# Minibinder variants against the Dictyostelium myosin essential light chain

The target was the myosin essential light chain of Dictyostelium discoideum. The site ran from its N-terminal helices, around Ile14 and Arg33, across a nonpolar surface including Phe84 and Leu104, to its C-terminal loop.

Target sequence: MSASADQIQECFSIFDKDNDGKVSVEDIGACLRSLGKSPTMADIEALKTEIGAKEFDINTLKSIYKKPNIKTPQEQQKEMLDAFKALDKEGHGTIQGAELRQLLTTLGDYLSTAEVDELFKEISVDSTTGAVSYASLVNTIVSGYPLGGF

The binder had 79 residues and met the target with two helices.

Starting sequence: SKKEELEELKKEFDAVVASNDKRMAKLEKLLAEAKEAAAKGIDVEENEKIIATAIIQLHMLDGMIDRLGRRIVRLRRQL

In silico complex, binder last:
Amino acid sequence: MSASADQIQECFSIFDKDNDGKVSVEDIGACLRSLGKSPTMADIEALKTEIGAKEFDINTLKSIYKKPNIKTPQEQQKEMLDAFKALDKEGHGTIQGAELRQLLTTLGDYLSTAEVDELFKEISVDSTTGAVSYASLVNTIVSGYPLGGF
Amino acid sequence: SKKEELEELKKEFDAVVASNDKRMAKLEKLLAEAKEAAAKGIDVEENEKIIATAIIQLHMLDGMIDRLGRRIVRLRRQL
Repeated sequence: MSASADQIQECFSIFDKDNDGKVSVEDIGACLRSLGKSPTMADIEALKTEIGAKEFDINTLKSIYKKPNIKTPQEQQKEMLDAFKALDKEGHGTIQGAELRQLLTTLGDYLSTAEVDELFKEISVDSTTGAVSYASLVNTIVSGYPLGGF
Repeated sequence: SKKEELEELKKEFDAVVASNDKRMAKLEKLLAEAKEAAAKGIDVEENEKIIATAIIQLHMLDGMIDRLGRRIVRLRRQL
């Protein structure tokens, strides 16, 4: 789903703390992610270099938002589904809730227990089998989910 | 008050963004290393699990930022 000009302006204003029409270049990644895009950290460093200044304006954000190489919500959804399918060798369409929790808490600097608990409030775990439909889970993730205390 | 709630949410947003940037950078490095190893035929099954796990975590971190940003916009509309 593509953001409207009004949505881009609303998002920009979150980061325009001085209300002077400028946002720190350090916020370009968060701007894009708040608009549903999924830049890599390499994408972000390339964008900072392209901007070449400490700040950018709304017209720059609109131009960057339209770049075709930054992952969209649809591409995010497909990539996650393919990742879950790679883990689901038998093709059940599900992941065990315990397995999902372990997967989220064991790689890199992993999600906190509290962050995982908030996700589990938003998903359906089969009470008998412990299974989670990962198609449903991916839809929840792509739509955004509340962090703790919200 | 909604104004206080907005300021608390902005503080959380800034903290989550900073934490997520660090986590995403590390995950992207692990992802690239796993892809390179799998392409060379090294521990392919294990590296394919690492690839899938990293992809899922990266998109969950994106989703956290997307959600918080949308909540901030909605709350500002109410002021």

All structures and binding effects described here came from computation, not measurement.

## 1. p.Lys26Glu/p.Ile55Lys/p.His59Asn

Predicted binding was unchanged by p.Lys26Glu/p.Ile55Lys/p.His59Asn, so the starting design stayed. On binder helix 1, Glu26 traded a salt bridge with target Asp109 for a hydrogen bond to its backbone, bringing like charges together. On helix 2, Lys55 lost isoleucine's contact with target Ala83, while Asn59 hydrogen-bonded to Gln76 as well as Glu79. Gains and losses may have cancelled.

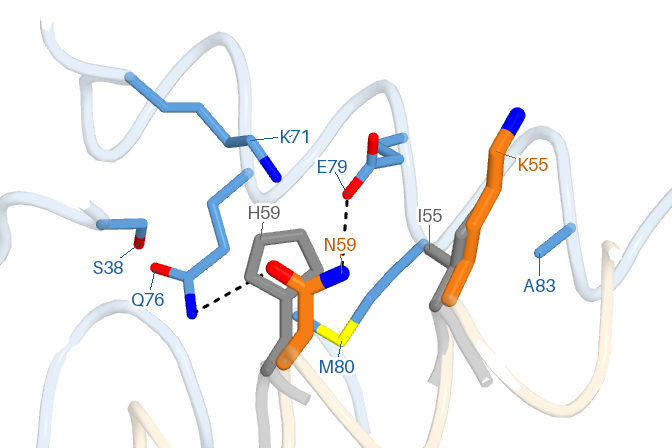
Substitutions p.His59Asn and p.Ile55Lys near target Gln76, Glu79 and Ala83, with old side chains gray, new ones orange and target residues blue. Here and below, any dashes link polar atoms that lie close in one sampled model; the description keeps to bonds found in a majority of the models.

## 2. p.Met60Ile

With p.Met60Ile alone, the design ranked better and became the best so far. Midway along binder helix 2, methionine had touched target Leu104, Leu111, Leu119 and Ile141; isoleucine kept only Leu104 and Ile141. The contacts did not explain the gain, though a branched, less flexible side chain may cost less to fix in this nonpolar pocket.

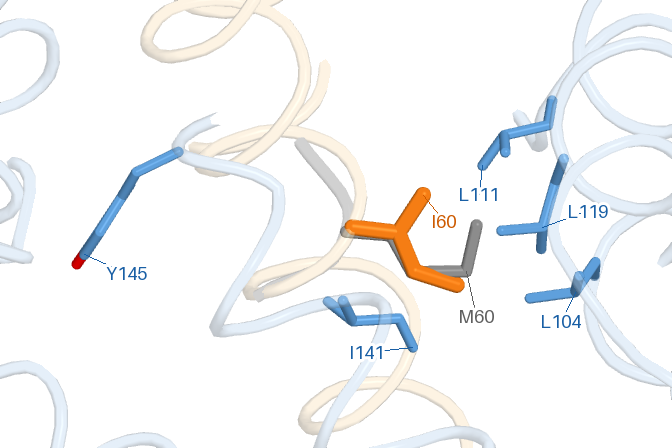
Substitution p.Met60Ile among target Leu104, Leu111, Leu119 and Ile141.

## 3. p.Ala25Met/p.Ile60Leu/p.Arg76His

The p.Ala25Met/p.Ile60Leu/p.Arg76His design scored level with design 2 and was set aside. Binder Leu60 added target Leu119 to its contacts, suggesting that the pocket accepted either branched residue. Binder Met25 lay against target Met41, which alanine had only grazed, and His76 exchanged a backbone hydrogen bond at target Ser13 for contact with Ile14.

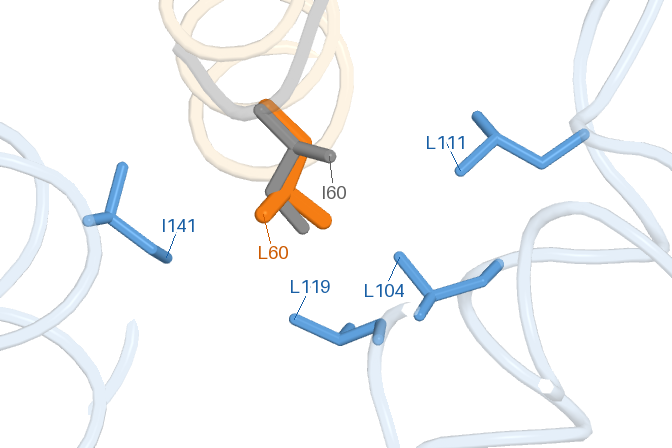
Substitution p.Ile60Leu with target Leu104, Leu119 and Ile141.

## 4. p.Asp62Glu

Substitution p.Asp62Glu left predicted binding about the same and was not kept. From binder helix 2, either acid formed a salt bridge with target Arg33 and a hydrogen bond with Ser38, so the extra methylene apparently added little.

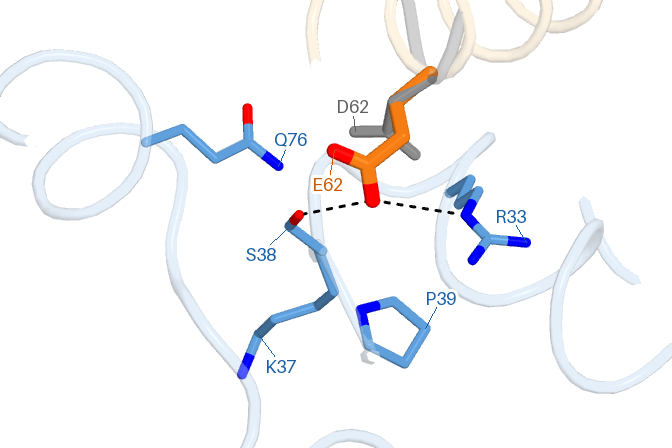
Substitution p.Asp62Glu beside target Arg33 and Ser38.

## 5. p.Met24Trp/p.Ile55Arg/p.Asp62Leu

Combining p.Met24Trp/p.Ile55Arg/p.Asp62Leu gave a design that ranked far worse than design 2. Binder Leu62 lost the polar bonds to target Arg33 and Ser38. Binder Arg55 paired with target Glu79 but approached the like-charged Lys71, while bulky Trp24 on helix 1 left target Met41 for Ser38 and the Pro39 backbone. Any of these could have contributed, and none was retained.

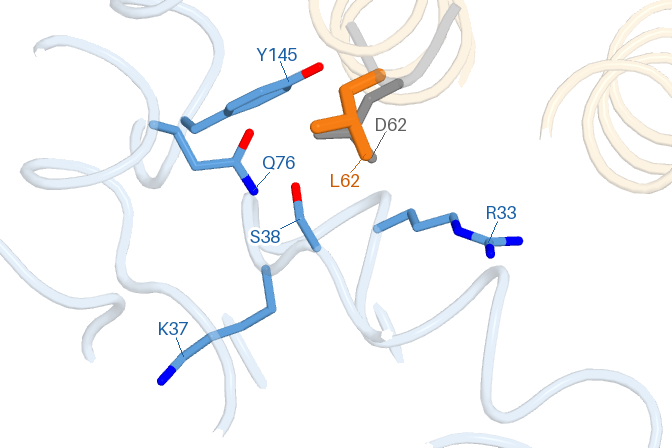
Substitution p.Asp62Leu with target Arg33, Ser38 and Tyr145.

## 6. p.Ile50Lys

The ranking hardly moved with p.Ile50Lys, and design 2 stood. Isoleucine on binder helix 2 had rested against target Leu107, which lysine scarcely reached. That nonpolar contact seemed dispensable.

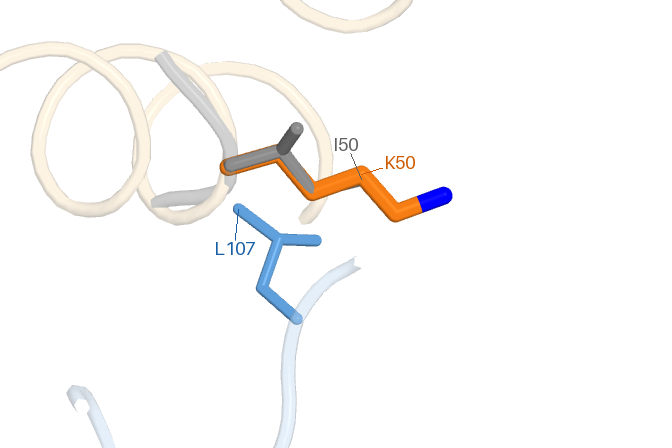
Substitution p.Ile50Lys beside target Leu107.

## 7. p.Lys49Glu/p.Arg67Gly/p.Arg70Lys

The p.Lys49Glu/p.Arg67Gly/p.Arg70Lys design scored slightly above design 2 and was carried forward. The charge reversal let binder Glu49 form a salt bridge with target Lys89. Further along helix 2, Gly67 gave up a salt bridge with target Glu122, and Lys70 lost contact with target Gly149 and Phe150. Binder Ile60 and Met64 now met target Tyr145, perhaps because the loop had more room, but no substitution could be credited alone.

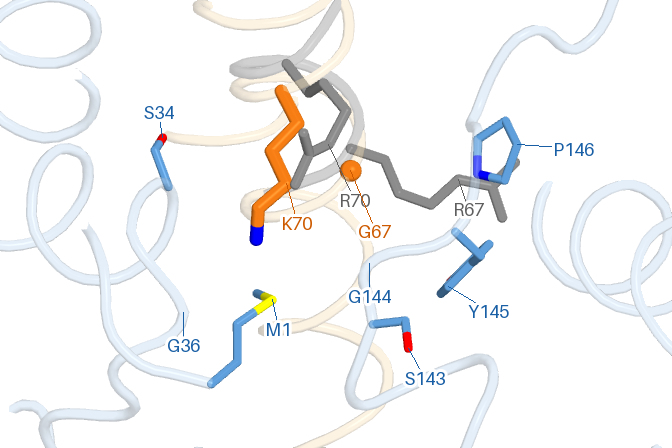
Substitutions p.Arg70Lys and p.Arg67Gly near target Ser143, Gly144 and Tyr145.

## 8. p.Arg23Lys/p.Thr53Val/p.Asp66Leu

Predicted binding improved slightly with p.Arg23Lys/p.Thr53Val/p.Asp66Leu, making this the best design so far. On binder helix 2, Val53 replaced a hydroxyl with a methyl and reached target Leu87 alongside Leu103 and Leu107. Binder Leu66 extended beyond target Gly144 to Ser34, Gly36 and Ser143. On helix 1, Lys23 preserved the salt bridge with target Glu115. Broader packing plausibly accounted for the joint gain.

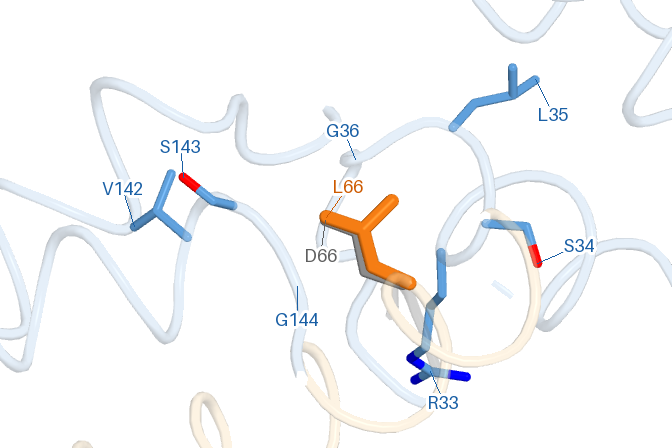
Substitution p.Asp66Leu among target Ser34, Gly36, Ser143 and Gly144.

## 9. p.Leu66Arg/p.Gly69His/p.Lys70Arg

With p.Leu66Arg/p.Gly69His/p.Lys70Arg, the binder was predicted to bind slightly more tightly and replaced design 8. Late in helix 2, Arg66 made hydrogen bonds unavailable to leucine, reaching target Gln76 and the backbones of Ile141 and Val142. Binder Arg70 bonded to the target backbone at Gly144 as well as Ser143. Where glycine had offered little, His69 touched target Cys11 and hydrogen-bonded to Ser34. Together, the added donors probably suited these polar groups.

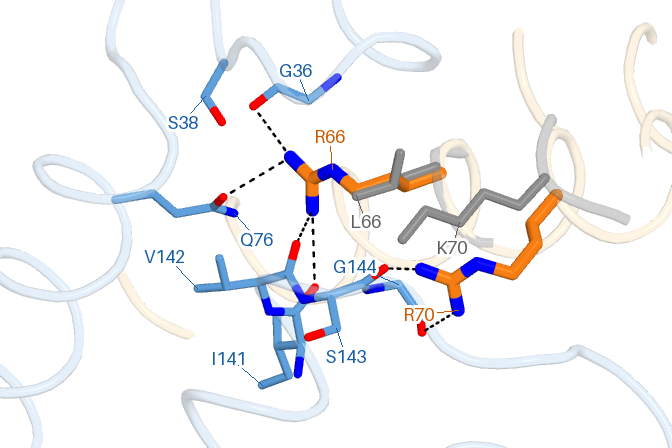
Substitutions p.Leu66Arg and p.Lys70Arg with target Gln76 and Ile141 through Gly144.

## 10. p.Asp62Thr/p.Arg66Lys/p.His69Phe

The p.Asp62Thr/p.Arg66Lys/p.His69Phe design ranked alongside design 9, which stayed. Binder Thr62 lost the salt bridge to target Arg33 and hydrogen bonds to Ser38 and Gln76. Of arginine's hydrogen bonds, Lys66 kept only that to target Val142. Binder Phe69 lost its bond to target Ser34 but reached Ile14 and Phe15, so aromatic packing may have compensated.

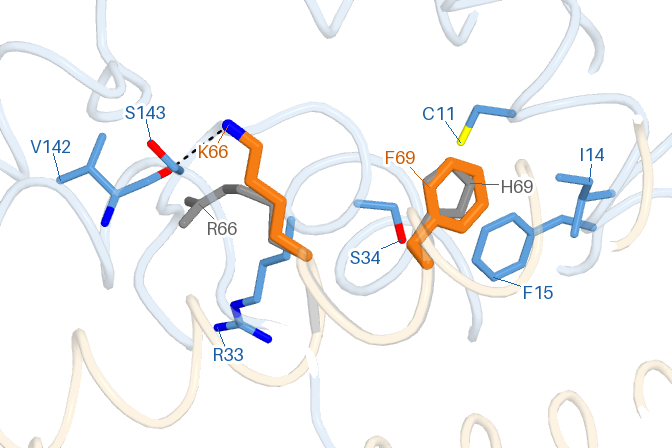
Substitutions p.Arg66Lys and p.His69Phe near target Ile14, Phe15, Ser34 and Val142.

## 11. p.Glu28Ile/p.Ile56Leu/p.Arg70Asn

Predicted binding was reduced by p.Glu28Ile/p.Ile56Leu/p.Arg70Asn, and the set was dropped. On binder helix 1, Ile28 could not reproduce glutamate's hydrogen bond to the target Met41 backbone and lost Thr40. On helix 2, Leu56 added target Met80 to Ala83 and Phe84, while the shorter Asn70 lost the bond to target Gly144. Losing the Met41 bond was a plausible cause, though not an isolated one.

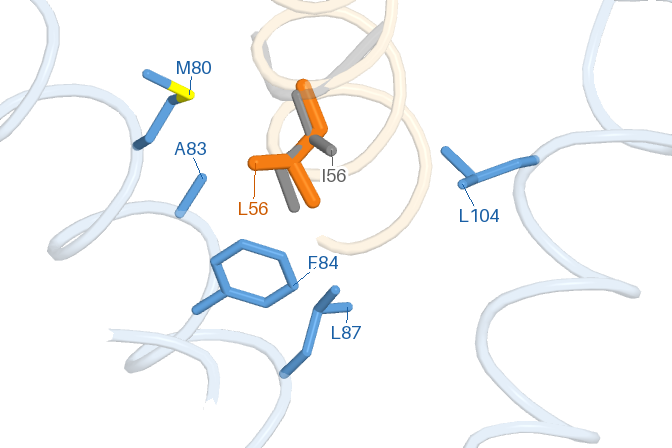
Substitution p.Ile56Leu against target Met80, Ala83 and Phe84.

## 12. p.Met64Leu/p.Ile65Tyr/p.Gly67Ile

The p.Met64Leu/p.Ile65Tyr/p.Gly67Ile design scored below design 9 and was discarded. On binder helix 2, Leu64 exchanged target Tyr145 for Glu115, Tyr65 touched target Ala30 in addition to Arg33, and Ile67 met target Glu122. Nonpolar side chains beside acids may have been a poor trade for the tyrosine contact, but the effects could not be separated.

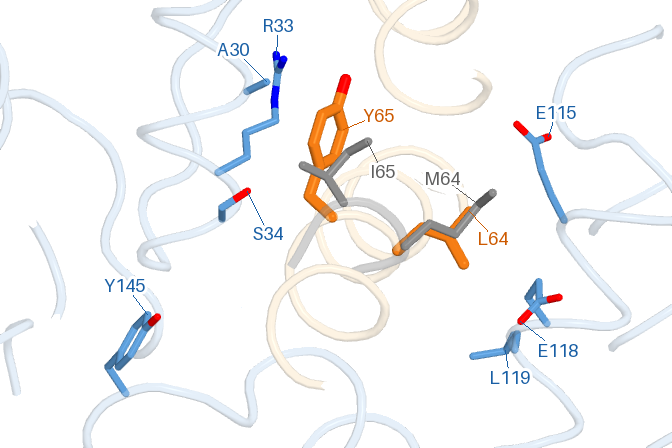
Substitutions p.Ile65Tyr and p.Met64Leu with target Ala30, Arg33, Glu115 and Tyr145.

## 13. p.Val17Phe/p.Gln57Ile/p.Arg70Leu

Together, p.Val17Phe/p.Gln57Ile/p.Arg70Leu were expected neither to help nor to hurt, and were not kept. Binder Ile57 replaced hydrogen bonds to the backbones of target Leu104 and Leu107 with packing against those residues. Binder Leu70 likewise swapped backbone bonds for target Leu147, and Phe17 on helix 1 covered target Gly29 as well as Ala30. Nonpolar contact apparently offset the lost bonds.

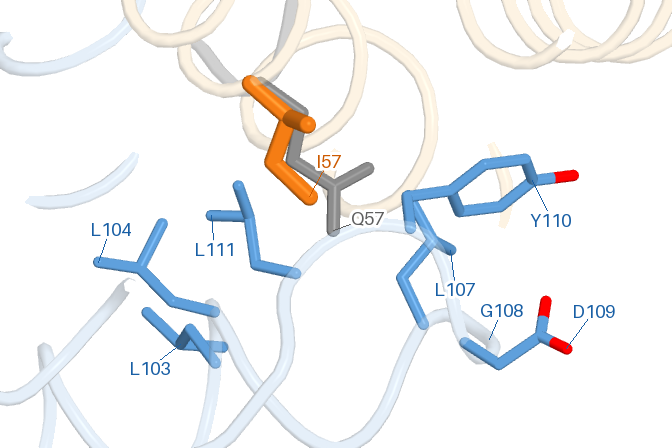
Substitution p.Gln57Ile among target Leu104, Leu107 and Leu111.

## 14. p.Glu49Lys/p.Asp62Met/p.His69Phe

With p.Glu49Lys/p.Asp62Met/p.His69Phe, predicted binding roughly matched the best design so far, which was retained. Binder residue 49 touched target Leu107 with either charge. Binder Met62 stayed against target Arg33 and Ser38 without aspartate's polar bonds, while Phe69 again added target Ile14 and Phe15, possibly balancing the loss.

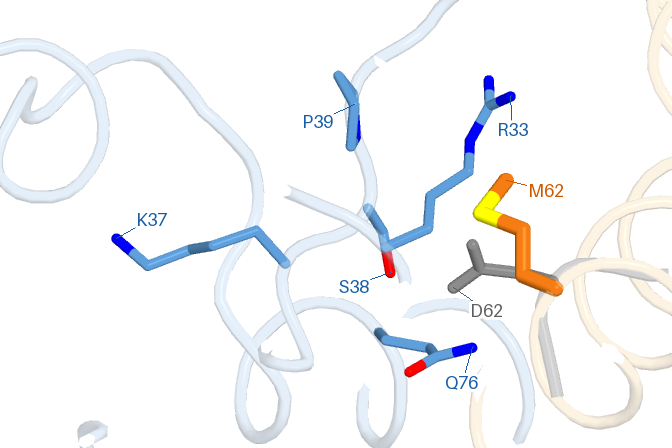
Substitution p.Asp62Met beside target Arg33, Ser38 and Gln76.

## Final design and target preferences

Design 9 was the overall best, ranking far better than the start, with a confidently predicted interface. It carried p.Arg23Lys/p.Lys49Glu/p.Thr53Val/p.Met60Ile/p.Asp66Arg/p.Arg67Gly/p.Gly69His.

Final sequence: SKKEELEELKKEFDAVVASNDKKMAKLEKLLAEAKEAAAKGIDVEENEEIIAVAIIQLHILDGMIRGLHRRIVRLRRQL

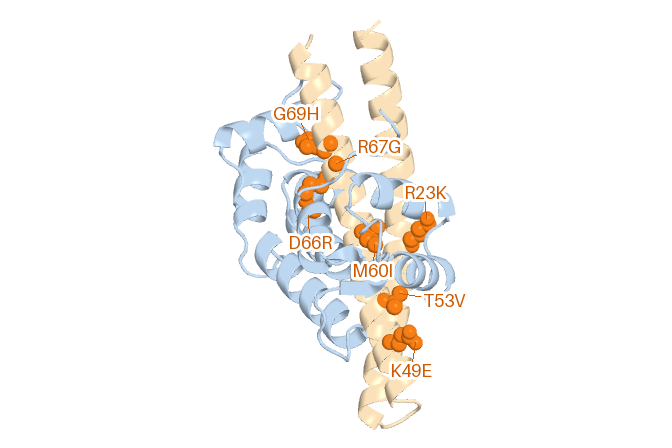
The final complex, with the target pale blue, the binder pale orange and side chains differing from the start as orange spheres.

The predictions favored a nonpolar face on binder helix 2, with Val53, Ile56 and Ile60 against the target's leucines, Phe84 and Ile141. Only Ile60 showed a benefit in isolation, and leucine appeared comparable. Further along, the favored combination had binder Met64 on target Tyr145, glycine at 67, arginines at 66 and 70 bonding to the target's C-terminal backbone, and a ring at 69.

The favored binder also placed Glu28 at the target Met41 backbone, a base at 23 by target Glu115, and an acid at 62 by target Arg33, although threonine or methionine served at 62 in designs containing Phe69. The predictions disfavored three combinations: bulk at 24 with arginine at 55 and leucine at 62; nonpolar 28 with leucine at 56 and asparagine at 70; and leucine at 64 with larger residues at 65 and 67.